Researcher: Which surface of the target does this nanobody cover? The target is an AbiEi antitoxin C-terminal domain-containing protein from Mycobacteriales.

Its sequence is: MASYTHSRMRQGRDLVVDPQSHAGEVARFLNHVVRGPGRQDCWLWTGAIGSDGYGRFALRRGGWRQVGMVRPSRYALALALAGQPLPGEVRALHECDVTLCVRVVTEQELVAGVRPHVTAGTQRENMEQMVARGRGGGRPRLIARGAGLRARRERALALREAVRSGWDSAAVEEAMLGGQPRLW

The starting nanobody is: QVQLQQSGGGLVQAGGSLRLSCAASGRTFDIASVGWFRQAPGKEREFVGGIVRNVRLITYADSVRGRFTISRDDAKATVYLQMNSLKPEDTAVYYCATAFRLGLLDRPENYDIWGQGTQVTVSS

This is the structural model for those sequences.
């Protein structure tokens, strides 16, 4: 029971996205992305959103037994790697703290002062980042973990709605802040 | 213009450890990726592992995964290869290389600048 489902369903898959041979898939992915107009803005996924507040992108590949689900941020990393495999154990880290963000900043943009958004990391690094920001299991006390997940999903849904008809900066700001004003 | 200076290496018994360094100088902000390769006598250069800088990806060849660790020190423009649990088959000249445009990390032809090489010898 656990053994046959454990090894098959829990193994991460390497992901290769080649802009040439996967051009149709890439176009479908990009059709779900709304780019913020500012230099520091996120690029937001507008497709399906899972119960954990992260996006879901369905794709089918040769050699896969069934349609696979990947996080759009992981897909964006693989696309930025332009054919270089993204190992299955590598996670997308959200430096911008926006679960729907799919922006991978180029090296030239980083040098020009654009902040990082989505970067590669391990599961341990991802959990440590969440704890440091107060969103993981070590953050300020909450009564139930389910409430934290629900809030994260609600924020993601609000962000997706905010850009449904194109980028609306006021609506995005409102969704990001949860009603608290920005100081800068 | 980028120059690479390698250091570290030497002779070690099987099971031992070594750390190799690859220090870059010049216009290092142009570097998109760093690769580590090794070459035993009479063989072609073999990919060991590499880094894609902007995404912070670090990846390894299967033969060294779990034993070798690549790290970086951006302040010193230096990449390290920590080699643990060394085996006699790890004996080779180790090279670091940098590419200004991203390509497949395991292809030597995708790299623009190469370090001078560092001998690693693992005795049984």
């Amino acid at each position: 029971m656990a053994s046959y489902t454990h090894s098959r369903m829990r193994q991460g898959r390497d992901l290769v996205v080649d802009p040439q041979s996967h051009a149709g898939e890439v176009a479908r992915f990009l059709n779900h992305v709304v780019r913020g107009p500012g230099r520091q803005d996120c690029w937001l996924w507008t497709g399906a959103i899972g119960s954990d507040g992260y996006g879901r992108f369905a794709l089918r590949r040769g050699g896969w037994r069934q349609v696979g689900m990947v996080r759009p941020s992981r897909y964006a990393l693989a696309l930025a790697l332009a054919g270089q495999p993204l190992p299955g154990e590598v996670r997308a880290l959200h430096e911008c703290d926006v679960t729907l963000c799919v922006r991978v900043v180029t090296e030239q943009e980083l040098v020009a002062g654009v902040r990082p958004h989505v970067t590669a990391g391990t599961q341990r690094e991802n959990m440590e980042q969440m704890v440091a920001r107060g969103r993981g299991g070590g953050r300020p006390r909450l009564i139930a973990r389910g409430a934290g997940l629900r809030a994260r999903r609600e924020r993601a849904l609000a962000l997706r709605e905010a850009v449904r008809s194109g980028w609306d900066s006021a609506a995005v700001e409102e969704a990001m802040l949860g009603g608290q004003p920005r100081l800068w | 213009q980028v120059q690479l200076q390698q250091s570290g290496g030497g002779l070690v018994q099987a099971g031992g450890s070594l750390r190799l360094s690859c220090a870059a100088s010049g216009r290092t902000f142009d570097i998109a990726s760093v690769g580590w390769f090794r070459q035993a006598p009479g063989k072609e250069r073999e990919f060991v592992g590499g880094i894609v800088r902007n995404v912070r990806l670090i990846t390894y060849a299967d033969s060294v995964r779990g034993r070798f660790t690549i790290s970086r020190d951006d302040a010193k423009a230096t990449v390290y290869l920590q080699m643990n649990s060394l085996k006699p088959e790890d004996t080779a000249v180790y090279y670091c290389a940098t590419a200004f445009r991203l390509g497949l990390l395991d292809r030597p032809e995708n790299y623009d600048i190469w370090g001078q090489g560092t001998q690693v010898t693992v005795s049984s």

Modeller: It covers a patch of helix, loop and strand, with a hydrophobic centre at target Leu81 and acidic side chains at target Glu89, Glu95 and Glu107. The binder's CDR2 loop makes most of the contacts, helped by CDR1 and CDR3. Numbering is sequential along each chain, not by an antibody scheme. All structures and binding changes here are computer predictions, with no laboratory measurement behind them.

Researcher: What does p.Leu102Ile do in the binder's CDR3?

Modeller: Leu102 rests against target Leu81. The substitution is predicted to strengthen binding, and this mutant becomes the current lead. Ile102 meets the same leucine, so its different branching may simply fit better.

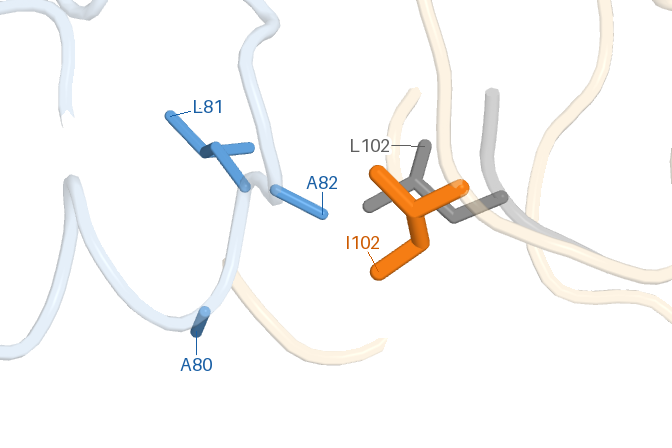
Binder p.Leu102Ile, with the old side chain in gray, the new one in orange, and target Ala80, Leu81 and Ala82 in blue. Throughout, dashed lines are the polar contacts of just the one model drawn; the text goes by what most predictions agree on, which may be fewer bonds.

Researcher: On that background, what about p.Phe29Leu, p.Arg56Ser and p.Leu105Met?

Modeller: Phe29 grazes target Glu107 and Val111. Arg56 forms a salt bridge with target Glu95 and lies against Thr119, while binder Leu105 holds target Gln84 through packing and a backbone hydrogen bond. Together the substitutions are predicted to weaken binding greatly. No reliable pose emerges. Losing the salt bridge could contribute, but its effect is not isolated.

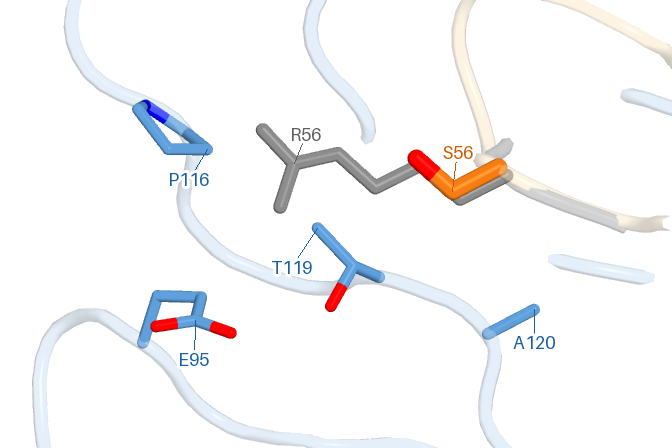
Binder p.Arg56Ser with target Glu95, Pro116, Thr119 and Ala120.

Researcher: And p.Arg53Lys, p.Asn54Tyr and p.Leu57Met, all in CDR2?

Modeller: Arg53 pairs its charge with target Glu107. Asn54 hydrogen-bonds to the backbone of target Val105, sits against Thr106 and Glu107, and bonds to Glu107 through its own backbone. Binder Leu57 covers target Leu81 and Val90. This set is predicted to weaken binding sharply, leaving the binder's placement uncertain. Tyrosine is the least conservative replacement and may not fit, though any of the three could matter.

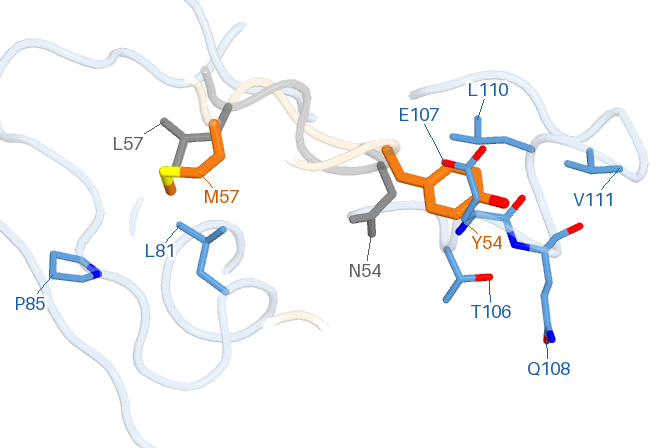
Binder p.Leu57Met and p.Asn54Tyr, overlaid on the earlier pose, with target Leu81, Thr106 and Glu107.

Researcher: What about p.Asn54Asp alone?

Modeller: It keeps the shape of the residue bonded to target Val105 and Glu107. It is predicted to weaken binding severely, and the contacts cannot be assigned with confidence. Aspartate lacks the amide's hydrogen-bond donor and brings negative charge near target Glu107, both plausible costs.

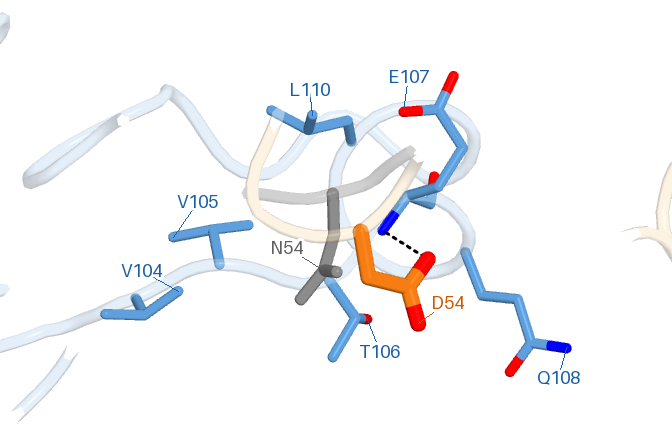
Binder p.Asn54Asp with target Val105, Thr106 and Glu107.

Researcher: How does p.Ile31Lys fare in CDR1?

Modeller: Ile31 only brushes target Glu107. Lysine there is predicted to weaken binding by a wide margin, with no dependable pose. So light a contact does not explain the loss, and a nearby acid evidently does not guarantee that a positive charge helps.

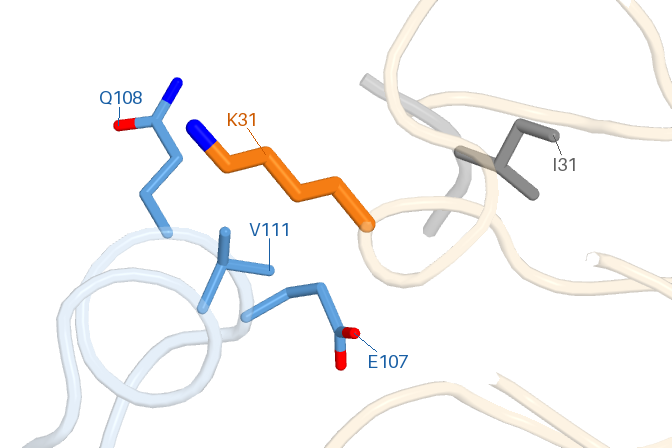
Binder p.Ile31Lys, overlaid on the earlier pose, with target Glu107, Gln108 and Val111.

Researcher: Suppose p.Asn54Ser, p.Arg56Gly and p.Ile102Pro come together.

Modeller: The old residues engage target Val105 through Glu107, Glu95 and Thr119, and Leu81, respectively. The combination is predicted to weaken binding greatly. Ser54 retains only packing against target Thr106, Gly56 skims target Ala120, and Pro102 just reaches target Ala80 and Ala82. Binder Leu57 gains target Pro87, which probably cannot repay the lost hydrogen bonds, salt bridge and packing.

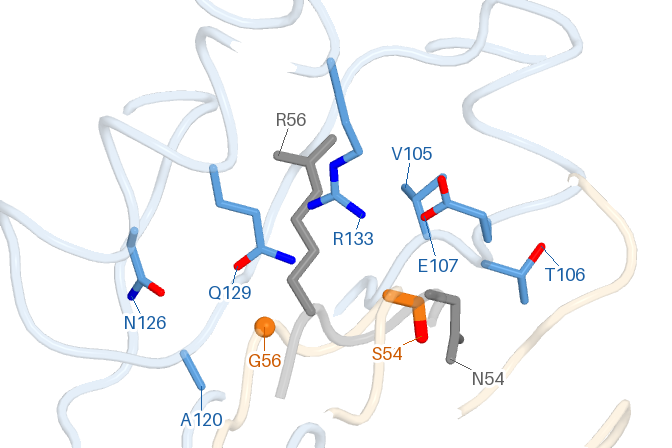
Binder p.Asn54Ser and p.Arg56Gly with target Val105, Thr106, Glu107 and Ala120.

Researcher: What happens with p.Val55Thr?

Modeller: Val55 touches target Leu81 and shares a backbone-to-backbone hydrogen bond with target Ala120. Threonine is predicted to weaken binding substantially. The backbone bond survives, but the side chain now leans on target Leu77 instead. The likely problem is a hydroxyl replacing a methyl among leucines, where it gives up water for little return.

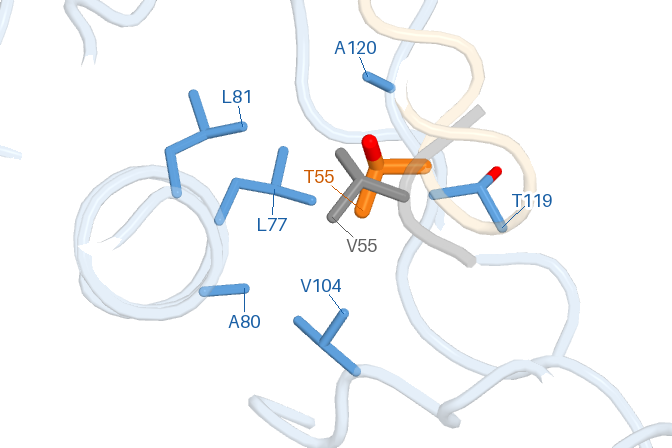
Binder p.Val55Thr with target Leu77, Leu81 and Ala120.

Researcher: And p.Ile102Phe?

Modeller: Ile102 sits on target Leu81. The substitution is predicted to weaken binding drastically. No convincing complex results, so I can only infer that a site suited to leucine or isoleucine has trouble accommodating a ring.

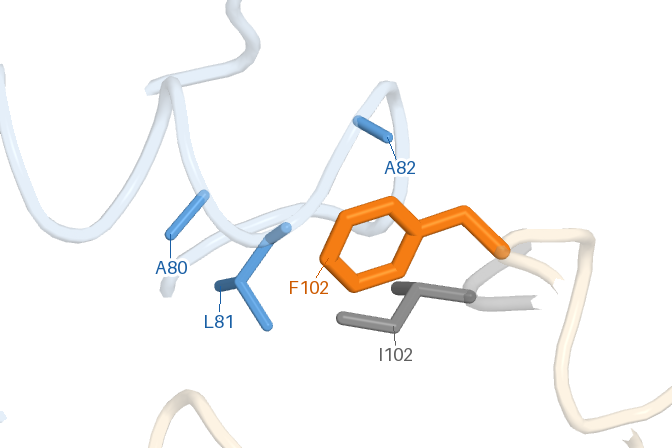
Binder p.Ile102Phe, overlaid on the earlier pose, with target Ala80, Leu81 and Ala82.

Researcher: Further along CDR3, what does p.Leu105Thr do?

Modeller: Leu105 lies along target Gln84 and bonds to it through its backbone. This change is predicted to weaken binding greatly, and the pose becomes unreliable. A shorter, more polar side chain may give too little nonpolar contact to hold this part of the loop in place.

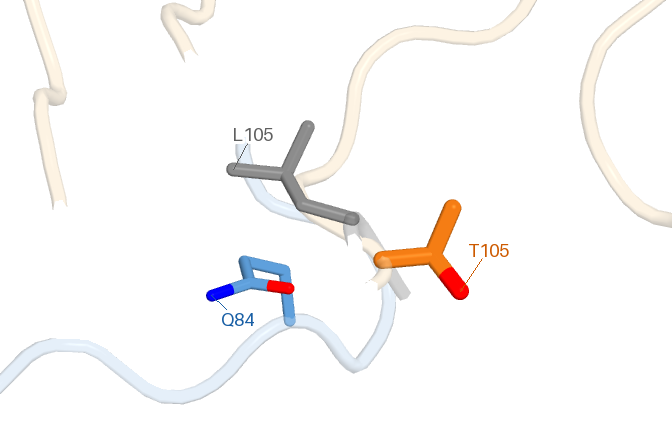
Binder p.Leu105Thr, overlaid on the earlier pose, with target Gln84.

Researcher: And next door, p.Leu104Phe?

Modeller: Leu104 makes glancing contact with target Gly83, Gln84 and Pro85. Phenylalanine is predicted to weaken binding sharply. Yet it packs against all three, and binder Leu57 gains target Pro87. The contacts do not explain this result, a reminder that more contact need not mean a better design.

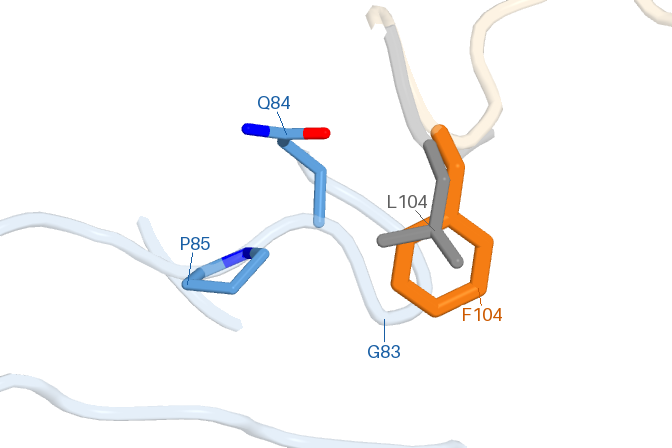
Binder p.Leu104Phe with target Gly83, Gln84 and Pro85.

Researcher: What of the mutant with p.Phe29Trp, p.Ile102Pro and p.Leu105Val?

Modeller: Phe29 brushes target Glu107 and Val111, Ile102 meets target Leu81, and Leu105 holds target Gln84. The trio is predicted to weaken binding, though less than the earlier losses. Trp29 settles against target Val111, and Val105 keeps both interactions with target Gln84. Binder Asp30 and Thr59 gain hydrogen bonds to target Gln108 and Gln84, respectively, and binder Leu57 reaches target Pro87. However, Pro102 trades target Leu81 for faint contact with Ala80 and Ala82, and binder Asn54 loses its backbone bond to target Glu107. Those losses may outweigh the gains.

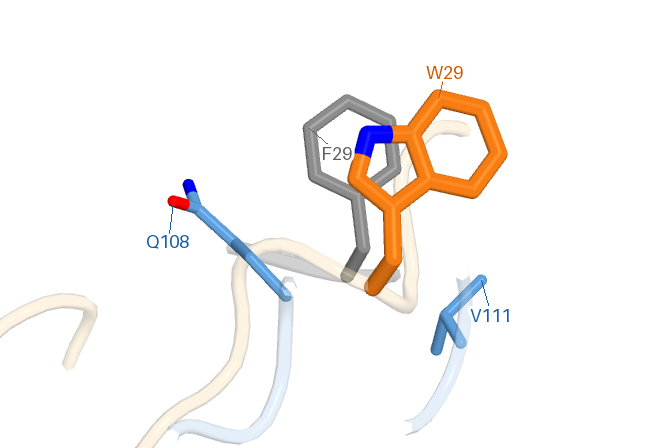
Binder p.Phe29Trp with target Gln108 and Val111.

Researcher: How about p.Asn54Phe, p.Val55Ile and p.Leu105Ile?

Modeller: Asn54 bonds to target Val105 and Glu107, Val55 meets target Leu81 and Ala120, and Leu105 engages target Gln84. These substitutions are predicted to weaken binding severely, without a trustworthy pose. Losing the Asn54 amide is a reasonable suspect given the aspartate result, but this mutant cannot judge either isoleucine separately.

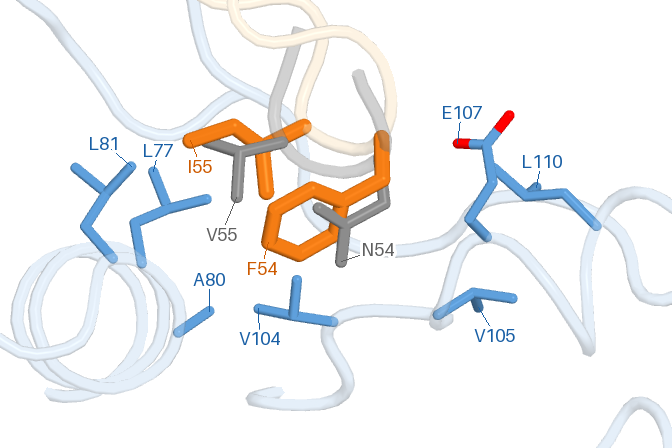
Binder p.Asn54Phe and p.Val55Ile with target Leu77, Leu81, Val105 and Glu107.

Researcher: And p.Asp30Phe, p.Ile102Arg and p.Leu105Val?

Modeller: Asp30 just reaches target Gln108, while the other two rest on target Leu81 and Gln84. The set is predicted to weaken binding greatly, and the binder cannot be placed confidently. Arginine may be too long and charged for the hydrophobic contact at target Leu81, although the other substitutions could share the blame.

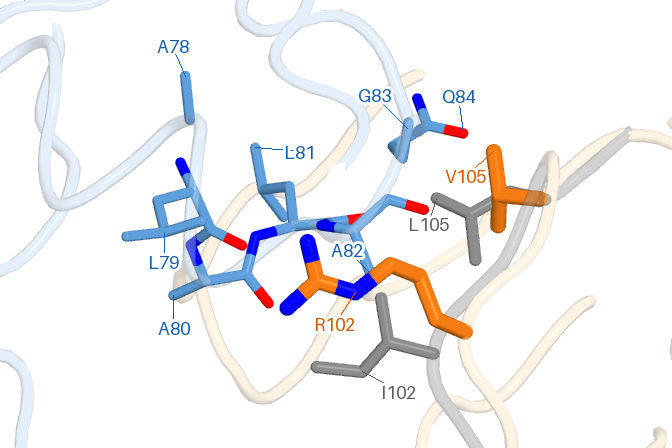
Binder p.Ile102Arg and p.Leu105Val, overlaid on the earlier pose, with target Ala80, Leu81 and Gln84.

Researcher: What comes of p.Phe29Tyr, p.Ile31Leu and p.Asn54Tyr?

Modeller: Both CDR1 residues graze target Glu107, Phe29 also skims target Val111, and Asn54 bonds to target Val105 and Glu107. Changing all three is predicted to weaken binding substantially. The new contacts are uncertain. Every mutant replacing Asn54 fares badly, which suggests its small, neutral amide matters, without clearing the CDR1 substitutions.

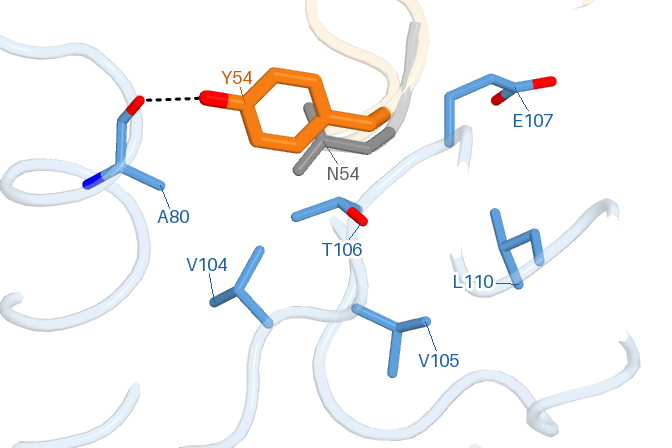
Binder p.Asn54Tyr with target Val105, Thr106 and Glu107.

Researcher: What does p.Gly103Asn do?

Modeller: Gly103 lightly touches target Gln84. Asparagine is predicted to leave binding about the same, so the current lead still carries only p.Leu102Ile. Asn103 makes the same faint contact, and its side chain probably adds little to the interface.

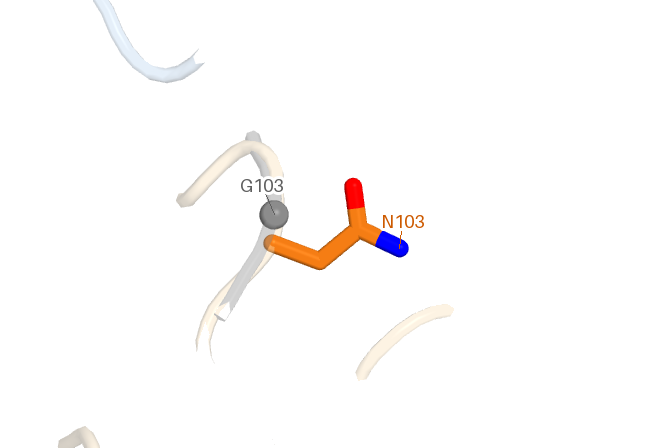
Binder p.Gly103Asn, with no target residue near enough to be drawn.

Researcher: And p.Phe29Ser, p.Val55Ile and p.Leu104Ile?

Modeller: Phe29 skims target Glu107 and Val111, Val55 engages target Leu81 and Ala120, and Leu104 brushes target Gly83 through Pro85. This combination is predicted to strengthen binding, and all three substitutions join the current lead. Ser29 lies against target Val111, and Ile104 against target Gly83. Ile55 spans target Leu77 and Leu81 while keeping the backbone bond to Ala120. Its extra carbon may fill that hydrophobic space better, but no single substitution can take the credit.

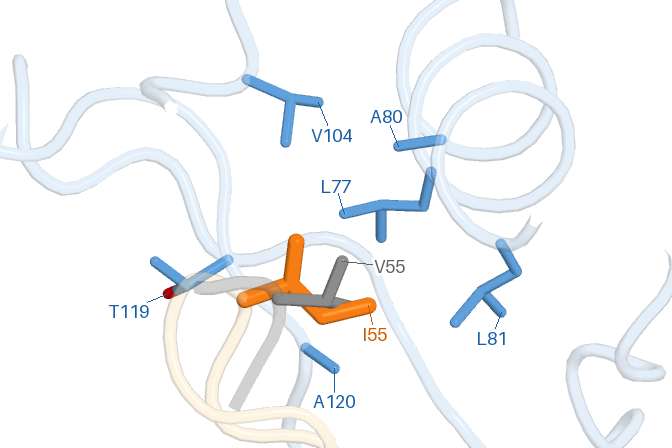
Binder p.Val55Ile with target Leu77, Leu81 and Ala120.

Researcher: From there, what about p.Thr59Asp?

Modeller: Thr59 has slight contact with target Gln84 and Pro87. Aspartate is predicted to weaken binding sharply. The binder shifts position, and Asp59 finds no consistent partner. Added negative charge may be unwelcome on this acidic surface, though the contacts do not establish that.

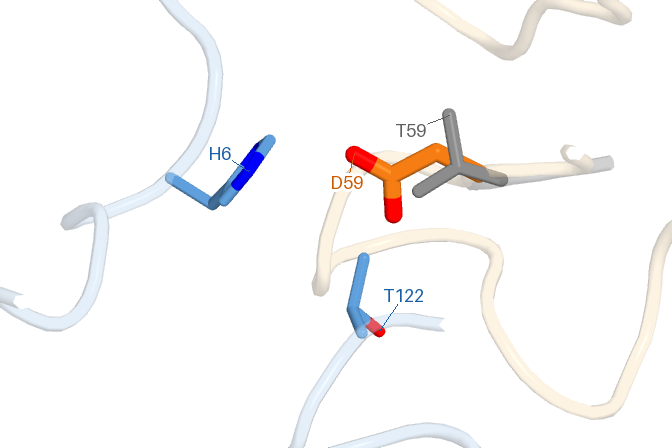
Binder p.Thr59Asp, with the old binder overlaid on the new pose, and target His6 and Thr122.

Researcher: And p.Ile31Phe, p.Ile55Lys and p.Arg56Tyr?

Modeller: Ile31 grazes target Glu107, Ile55 meets target Leu77, Leu81 and Ala120, and Arg56 engages target Glu95 and Thr119. Together they are predicted to weaken binding greatly when replaced this way, and no credible pose remains. Putting a charge among leucines and removing a salt bridge are both plausible causes, inseparable here from the CDR1 change.

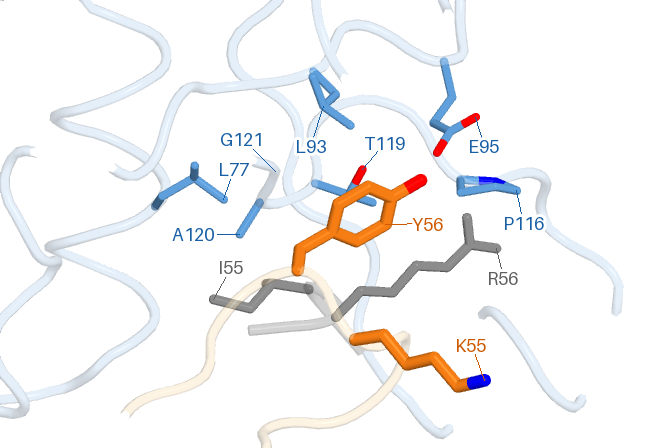
Binder p.Arg56Tyr and p.Ile55Lys, overlaid on the earlier pose, with target Leu77, Glu95, Thr119 and Ala120.

Researcher: Which design comes out best overall?

Modeller: The one carrying p.Phe29Ser, p.Val55Ile, p.Leu102Ile and p.Leu104Ile. Its interface is modelled with confidence, and it is predicted to bind more strongly than the starting nanobody.

Its sequence is: QVQLQQSGGGLVQAGGSLRLSCAASGRTSDIASVGWFRQAPGKEREFVGGIVRNIRLITYADSVRGRFTISRDDAKATVYLQMNSLKPEDTAVYYCATAFRIGILDRPENYDIWGQGTQVTVSS

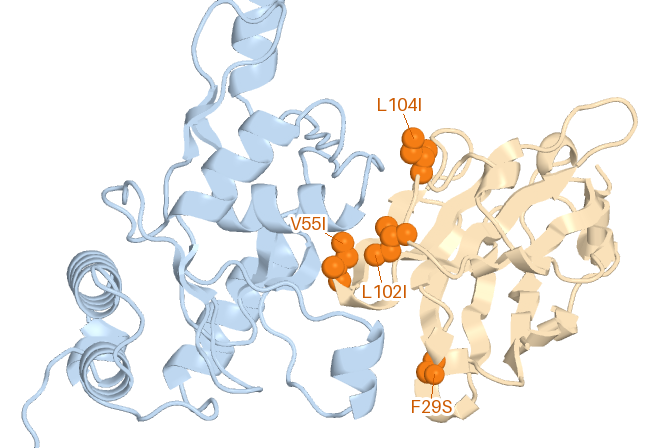
The whole final complex, with the target in pale blue, the binder in pale orange and the side chains that differ from the start as orange spheres.

Researcher: So what does this target want from a binder?

Modeller: The predictions favor medium-sized aliphatic side chains around target Leu81, supplied by binder Val52, Ile55, Leu57 and Ile102. Around that core they favor keeping binder Asn54 for its hydrogen bonds and Leu105 against target Gln84. The best design also retains salt bridges from binder Arg53, Arg56 and framework Arg65 to target Glu107, Glu95 and Glu89, respectively, though none is tested alone. At the edge, binder Ser29 and Ile104 are accepted in combination, and position 103 tolerates asparagine.

On the binder, the predictions argue against phenylalanine at 102 or 104, threonine at 55 or 105, lysine at 31, and aspartate at 54 or 59. They favor small adjustments of hydrophobic shape that leave the polar contacts of CDR2 intact.